How can a small helical protein grip a surface that mixes oily side chains, charged groups and exposed backbone? Burying nonpolar atoms is favorable, but burying polar ones costs them their water. The site posing this problem lies on a putative transposase, a YhgA-like domain-containing protein from Gammaproteobacteria.

Target: MINQSAMPTLLDPTNDYVFKRLFVEAPDLLVVLINDLRPDPPKADRLGHPPGPLRAWITFFKHWQEELTMATVAHEPVKQAMSRIRELSADEEARRLAFVRERALHDEVSFVNEAKREGVEQGLEQGLRNGREEVARNLMTMKLLTDEQIAAASGLAQDEVKALRDANKPQA

Starting binder, two helices in 63 residues: SKEQRKRDKKEAMRLAKKLLKSMVKLVEAIAAGDFKAFEIRLGELLKSAKELERLAKEVNRRQ

The two are predicted to dock like this:
């Protein structure tokens, strides 16, 4: 018999301790999160397209407590984050640490090993580079800007913009 | 019109720069381990992404 009253309120994924447990301690998921926090790619059929990864993460960070809403999210990394937050929320030690504000979280962050830190830094750099490329691709779909203007707006070099444009063209 | 196309170009560049600035600030918050800054920058990023998406839809609809 399932005891429905035993399910605790889900922890807030933007609490420093919770965020660290969900993402910093899972570098592969952190990289996916960063890569997904950029404009969704253009869609060919707006009505028939499922919400993109960005909208899925918006739903997670704003509506994580709404069980029915979260059940409709198809983006697999968000499902993984929900599974991890449910596990964390059921752990009394984790709930206590999430409630304790600074000292325990500060010490734990300070002692994260260098291998995890290096992986996180590499993921952040890759994510920012990928984000610039997606902004440039979105600007290209508008057919308004020159490669020079796209480069200025996206933070890429003009030859990088040209390479992105050439990679997206069909062969003549 | 040519005047509308010129306004759209300026707005697209403005929104793209704003969105990328938000991405940089978000990356900086994560690198610093500052989850309060992360929450603020996440909200700003999401708003900026919606603004650019809306403009792209309007521009493509007009073309």
């Amino acid at each position: 018999m399932i005891n429905q009253s035993a399910m605790p309120t889900l922890l807030d994924p933007t609490n420093d301790y919770v965020f660290k447990r969900l993402f910093v301690e899972a570098p592969d998921l952190l990289v996916v999160l960063i890569n997904d926090l950029r404009p969704d790619p253009p869609k060919a059929d707006r009505l028939g397209h499922p919400p993109g990864p960005l909208r899925a993460w918006i739903t997670f960070f704003k509506h994580w407590q709404e069980e029915l809403t979260m059940a409709t999210v198809a983006h697999e990394p968000v499902k993984q984050a929900m599974s991890r937050i449910r596990e964390l929320s059921a752990d009394e030690e984790a709930r206590r640490l999430a409630f304790v504000r600074e000292r325990a979280l500060h010490d734990e962050v300070s002692f994260v090993n260098e291998a995890k830190r290096e992986g996180v830094e590499q993921g952040l750099e890759q994510g920012l580079r990928n984000g610039r490329e997606e902004v440039a691709r979105n600007l290209m779909t508008m057919k308004l800007l020159t490669d020079e203007q796209i480069a200025a707006a996206s933070g890429l070099a003009q030859d990088e913009v040209k390479a992105l444009r050439d990679a997206n063209k069909p062969q003549a | 019109s040519k005047e509308q196309r010129k306004r759209d170009k300026k707005e697209a560049m403005r929104l793209a720069k704003k969105l990328l600035k938000s991405m940089v600030k978000l990356v900086e918050a994560i690198a610093a381990g500052d989850f309060k800054a992360f929450e603020i920058r996440l909200g700003e990023l999401l708003k900026s992404a919606k603004e650019l998406e809306r403009l792209a839809k309007e521009v493509n609809r007009r073309q």

Every verdict on binding, like every structure, is computed rather than measured. Mutations are always in the binder and are made on the working design, the best so far.

Design 1. Binder K17 in helix 1 touches target A153, and binder K57 in helix 2 lies near the like-charged target R55. What do K17V and K57E do?

Prediction: Computed binding goes down, and no reliable pose emerges. Removing an apparent repulsion is not enough, and the contacts do not explain why.

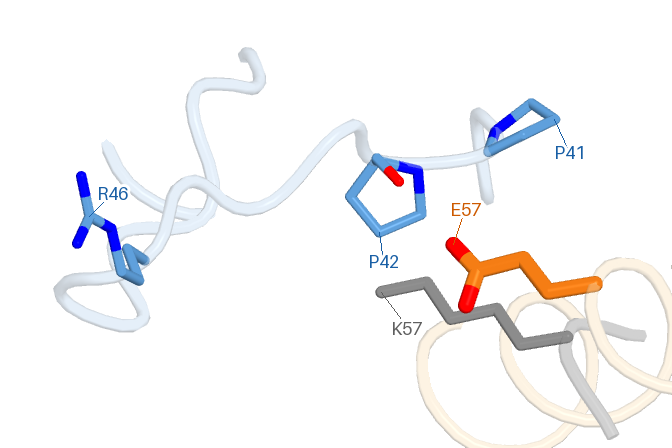
K57E with target P41, P42 and R46; the old side chain is gray, the new one orange and the target's residues blue. The close-ups each come from a single predicted structure, whose polar contacts are dashed; only those that persist from model to model count as bonds in the text.

Design 2. What follows from A16I, M23Q, I30F and L55M, where the original residues touch target L139, R38/G131/V135, L124 and M142, respectively?

Prediction: This is a poorer predicted binder, with an uncertain placement. Crowding or lost nonpolar contact could be responsible.

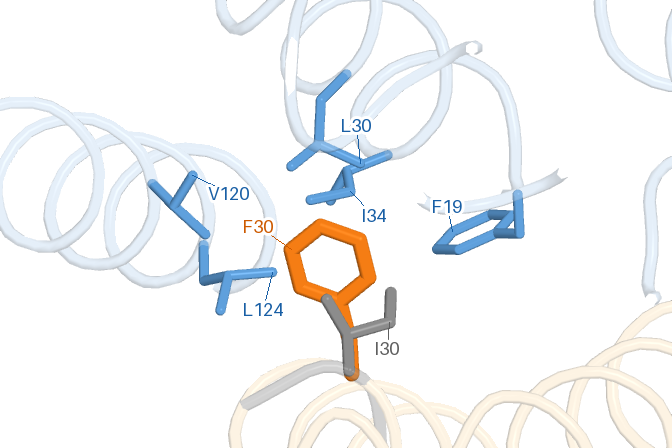
I30F, overlaid on the earlier pose, with target F19, I34 and L124.

Design 3. In helix 2, F38 rests on target F19 and F61, and binder L42 also meets target F61. How do F38Y and L42F fare?

Prediction: The pair scores below the start, without a trustworthy pose. This aromatic patch may lack room for a hydroxyl or another ring.

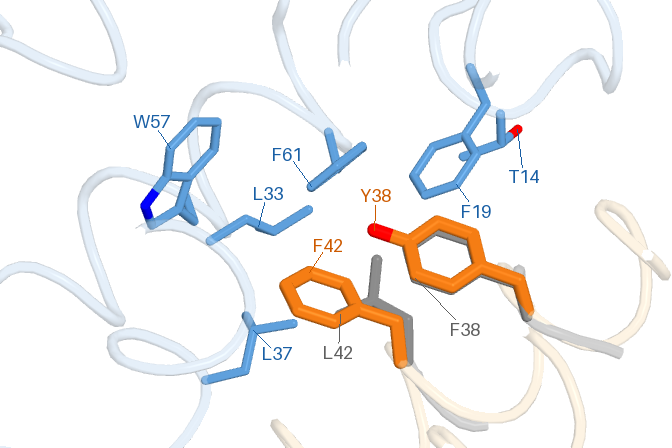
F38Y and L42F, overlaid on the earlier pose, with target F19 and F61.

Design 4. Binder K17 touches target A153, while binder L20 lies against target R132 and S154. What about K17S with L20F?

Prediction: Predicted affinity is lower and the new contacts are unresolved. Phenylalanine may be too bulky at position 20.

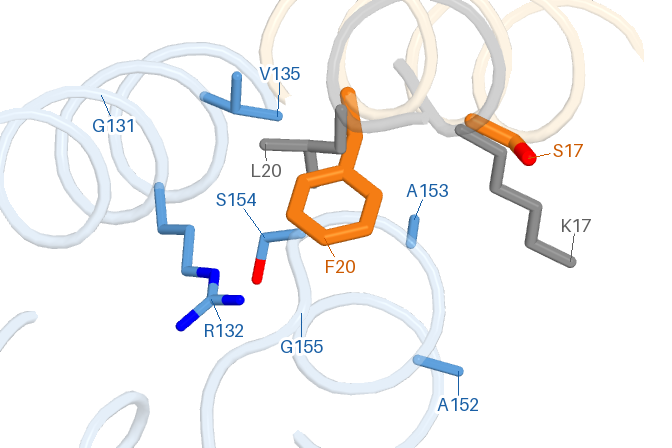
L20F and K17S with target R132, A153 and S154.

Design 5. Near the binder's C-terminus, L55 touches target M142, whose backbone hydrogen-bonds to binder Q63. What do L55E and Q63H bring?

Prediction: Computed binding goes down, leaving the start as the working design. The pose is uncertain, but a charge beside methionine or a disturbed hydrogen bond could be costly.

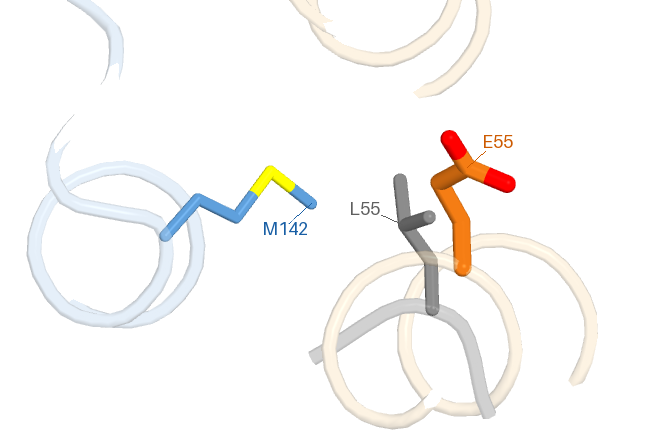
L55E with target M142.

Design 6. A31 in helix 1 only grazes target L124, as E39 in helix 2 does target T14. What happens with A31R and E39M?

Prediction: Computed binding goes up sharply, and this becomes the working design. R31 forms a salt bridge with target E121 and leans on target L124, while M39 meets target T14. Both longer reach and better matched chemistry plausibly contribute.

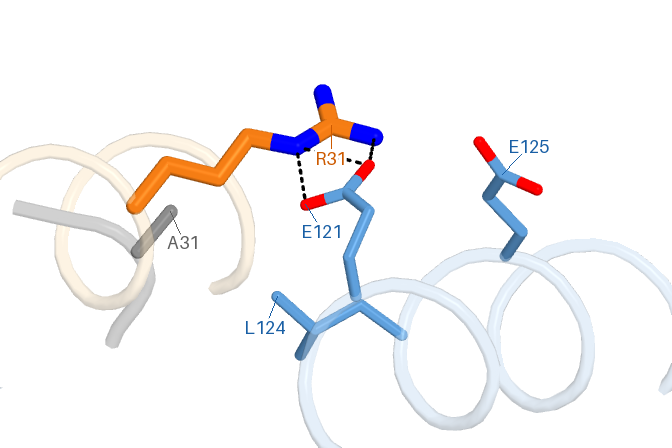
A31R with target E121, L124 and E125.

Design 7. Binder K17 touches target A153, and L45 in helix 2 touches target L37. How do K17N and L45Q compare?

Prediction: Predicted affinity is higher, and both are kept. N17 nearly loses target A153. Q45 retains its contact and hydrogen-bonds to the backbone of target I34 and L37, which may repay the cost of burying an amide.

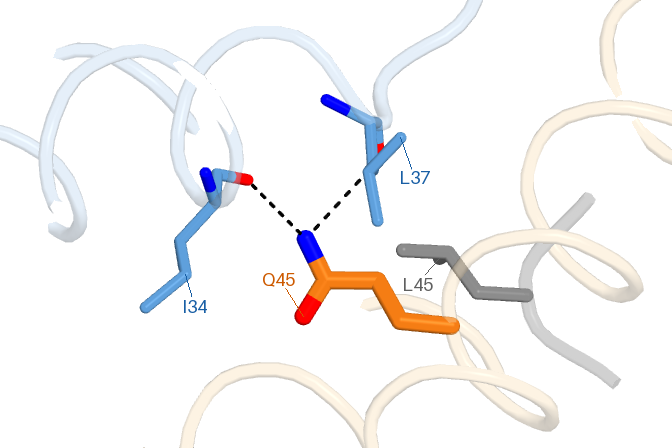
L45Q with target I34 and L37.

Design 8. Binder L20 meets target R132 and S154, and F35 in helix 2 meets target D16, F19 and F111. What do L20V and F35M do?

Prediction: The pair scores above the working design and replaces it. V20 adds target V135, M35 trades target F111 for T14, and binder M39 now touches target T14, F61 and K62. Smaller or more flexible side chains may let the helices settle.

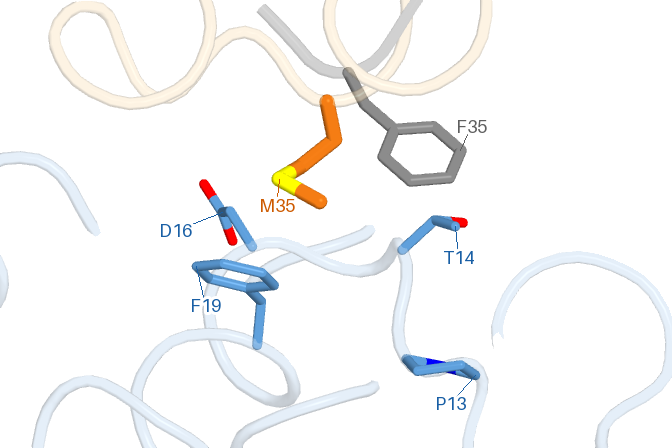
F35M with target T14, D16 and F19, the old binder overlaid on the new pose.

Design 9. Binder N17 grazes target A153, R31 pairs with target E121, M39 touches target T14/F61/K62, and L42 touches target I58/F61. What comes of N17S, R31E, M39A and L42R?

Prediction: Predicted affinity is far lower, with no dependable pose. An acid facing an acid and a charge on a nonpolar patch are both suspects.

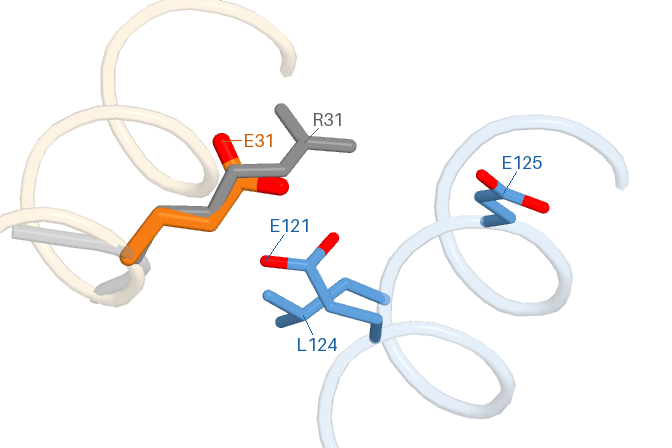
R31E, overlaid on the earlier pose, with target E121 and E125.

Design 10. In helix 1, L19 touches target P39 and V135, and L26 touches target L37. Binder Q45 bonds to target L37's backbone and meets target L54, while binder E53 has no steady partner. What about L19H, L26V, Q45V and E53D?

Prediction: This is a better predicted binder, and all four carry forward. H19 hydrogen-bonds to target L37's backbone and keeps target P39. Both valines touch target L37, V45 also meets target L54, and D53 skims target P39, D40 and P42. Histidine may take over the backbone bond, freeing position 45 for nonpolar contact.

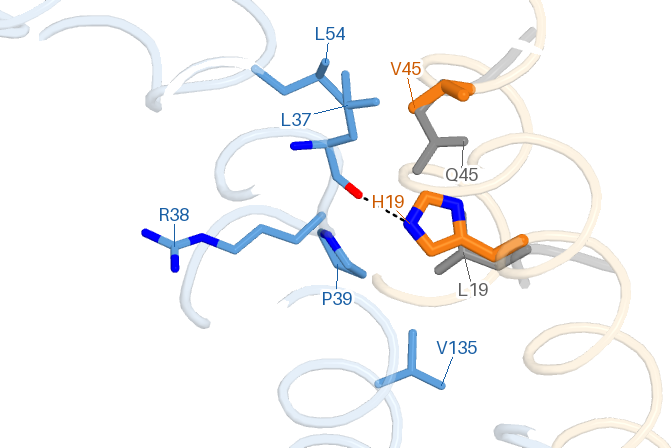
L19H and Q45V with target L37, P39 and L54.

Design 11. Binder R5 and N17 brush target L144 and A152/A153, respectively. R31 now bridges target E121 and E125, and L42 rests on target I58 and F61. How do R5A, N17K, R31Q and L42A fare?

Prediction: Computed binding goes down steeply. Q31 hydrogen-bonds to target E121 but forms no salt bridge, A42 scarcely reaches target I58, and binder H19 loses its backbone bond. These losses probably outweigh gains such as K17 against target A153.

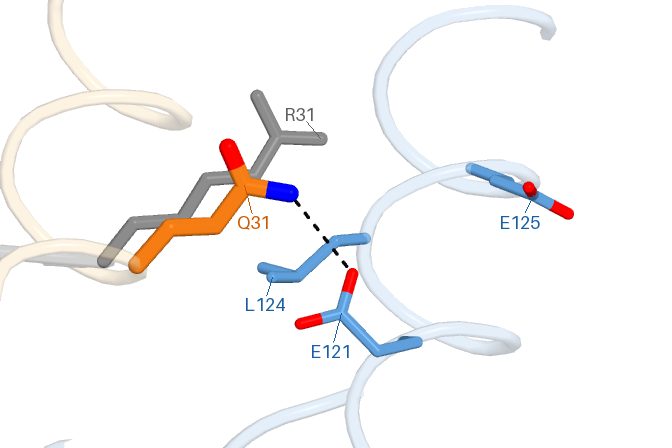
R31Q with target E121, L124 and E125.

Design 12. In helix 1, K9 lies on target L144 and L145, and M23 on target L37 and G131. What follows from K9N and M23P?

Prediction: The design scores far below the working design and cannot be placed reliably. Proline lacks the amide hydrogen a helix needs and may distort helix 1, though K9N could also contribute.

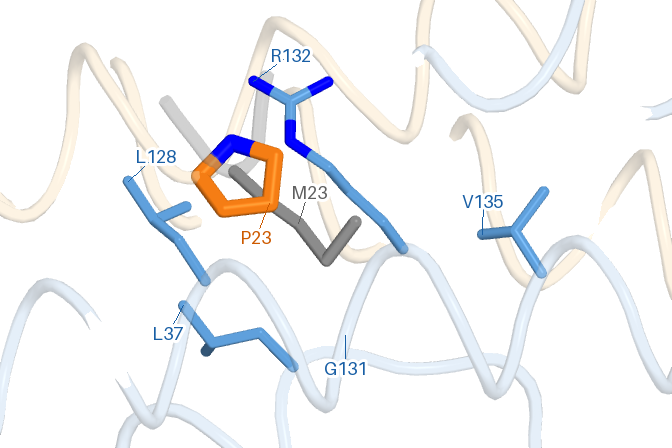
M23P, overlaid on the earlier pose, with target L37 and G131.

Design 13. Binder H19 bonds to target L37's backbone, and R31 pairs with target E121 and E125. What do H19Y and R31I do?

Prediction: This is a much poorer predicted binder. Y19 keeps the bond and adds target R38 and V135, whereas I31 only grazes target V112. The lost salt bridges are the likelier cause.

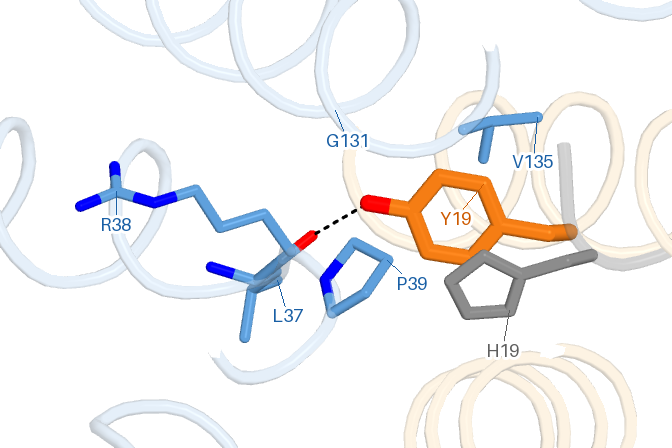
H19Y with target L37, R38, P39 and V135.

Design 14. A12 in helix 1 lightly touches target L139, M142 and L145, while binder L42 sits on target I58 and F61. What happens with A12M and L42H?

Prediction: Predicted affinity is much lower. M12 settles against target M142 and L144, but H42 shifts to target L37. Leaving leucine's nonpolar patch uncovered may be the main cost.

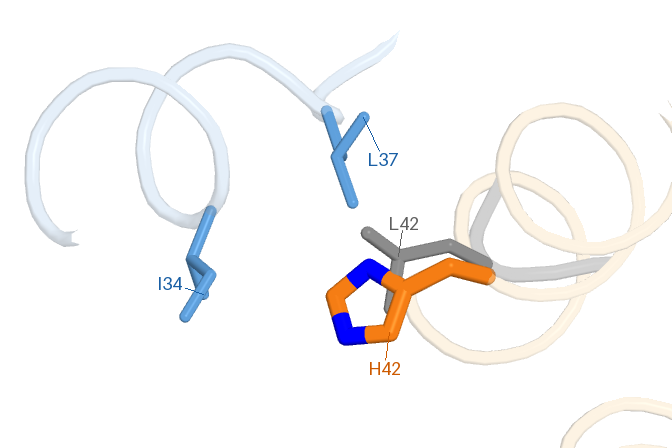
L42H with target I34 and L37, the old binder overlaid on the new pose.

Design 15. Binder R5 brushes target L144, and L46 in helix 2 meets target L54 and I58. How do R5Q and L46F compare?

Prediction: Computed binding is about level, so the working design stays. Q5 has no steady contact, and F46 adds target R55 to leucine's partners, suggesting spare room.

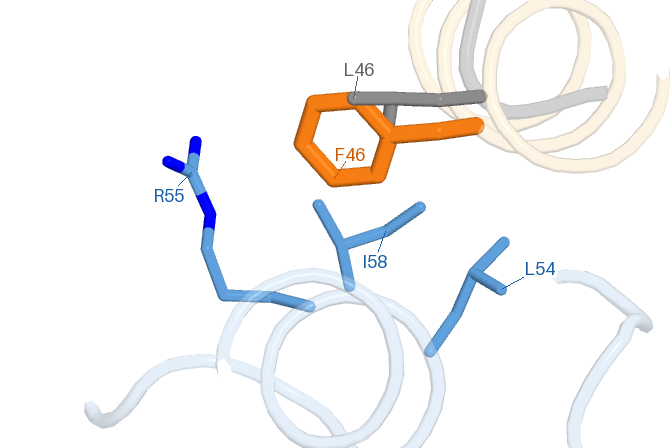
L46F with target L54, R55 and I58.

Design 16. Binder L46 meets target L54 and I58, and binder D53 skims target P39, D40 and P42. What about L46K and D53S?

Prediction: Predicted affinity is essentially unchanged, and neither is kept. K46 touches target I58 and approaches the like-charged target K62, while S53 remains peripheral. Lysine's hydrocarbon stem may partly stand in for leucine.

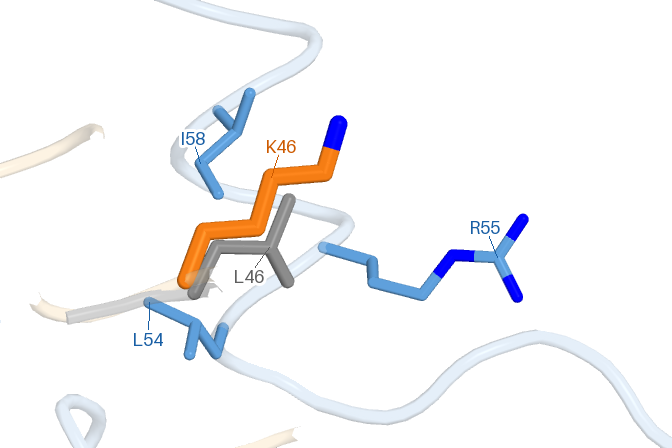
L46K with target L54, R55 and I58.

Design 17. Binder R31 pairs with target E121 and E125, and M35 covers target T14, D16 and F19. What comes of R31D and M35S?

Prediction: The pair scores far below the working design. S35 hydrogen-bonds to target D16 and the backbone of target T14, but D31 merely brushes target L124. The new bonds apparently cannot offset the reversed charge and lost nonpolar contact.

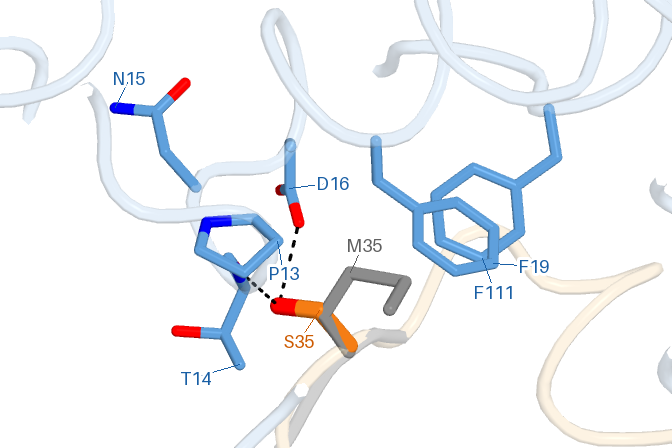
M35S with target T14, D16 and F19.

The best overall is design 10, a far better predicted binder than the start. It carries K17N, L19H, L20V, L26V, A31R, F35M, E39M, L45V and E53D.

Final binder: SKEQRKRDKKEAMRLANKHVKSMVKVVEAIRAGDMKAFMIRLGEVLKSAKELDRLAKEVNRRQ

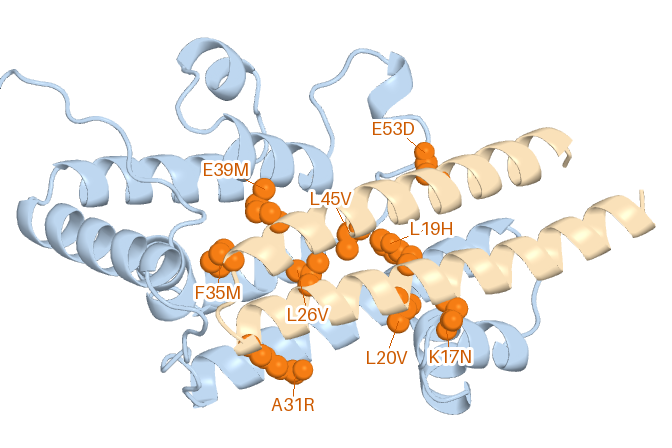
The final complex, with the target pale blue, the binder pale orange and side chains that differ from the start as orange spheres.

What does this target want? Because mutations always come in groups, each preference is an inference. The predictions most consistently favor arginine at binder position 31, facing target E121 and E125, and leucine at 42, against target I58 and F61. Every design replacing either is a poorer predicted binder.

Around these, the predictions favor nonpolar binder residues: compact valines at 20, 26 and 45, flexible methionines at 23, 35 and 39, and phenylalanine at 38. A hydrogen bond to target L37's backbone, from position 19 or 45, also accompanies gains, while position 46 tolerates a ring or a positive charge. They argue against proline within helix 1, extra bulk at 20, and giving up the salt bridges or leucine 42 for new contacts elsewhere.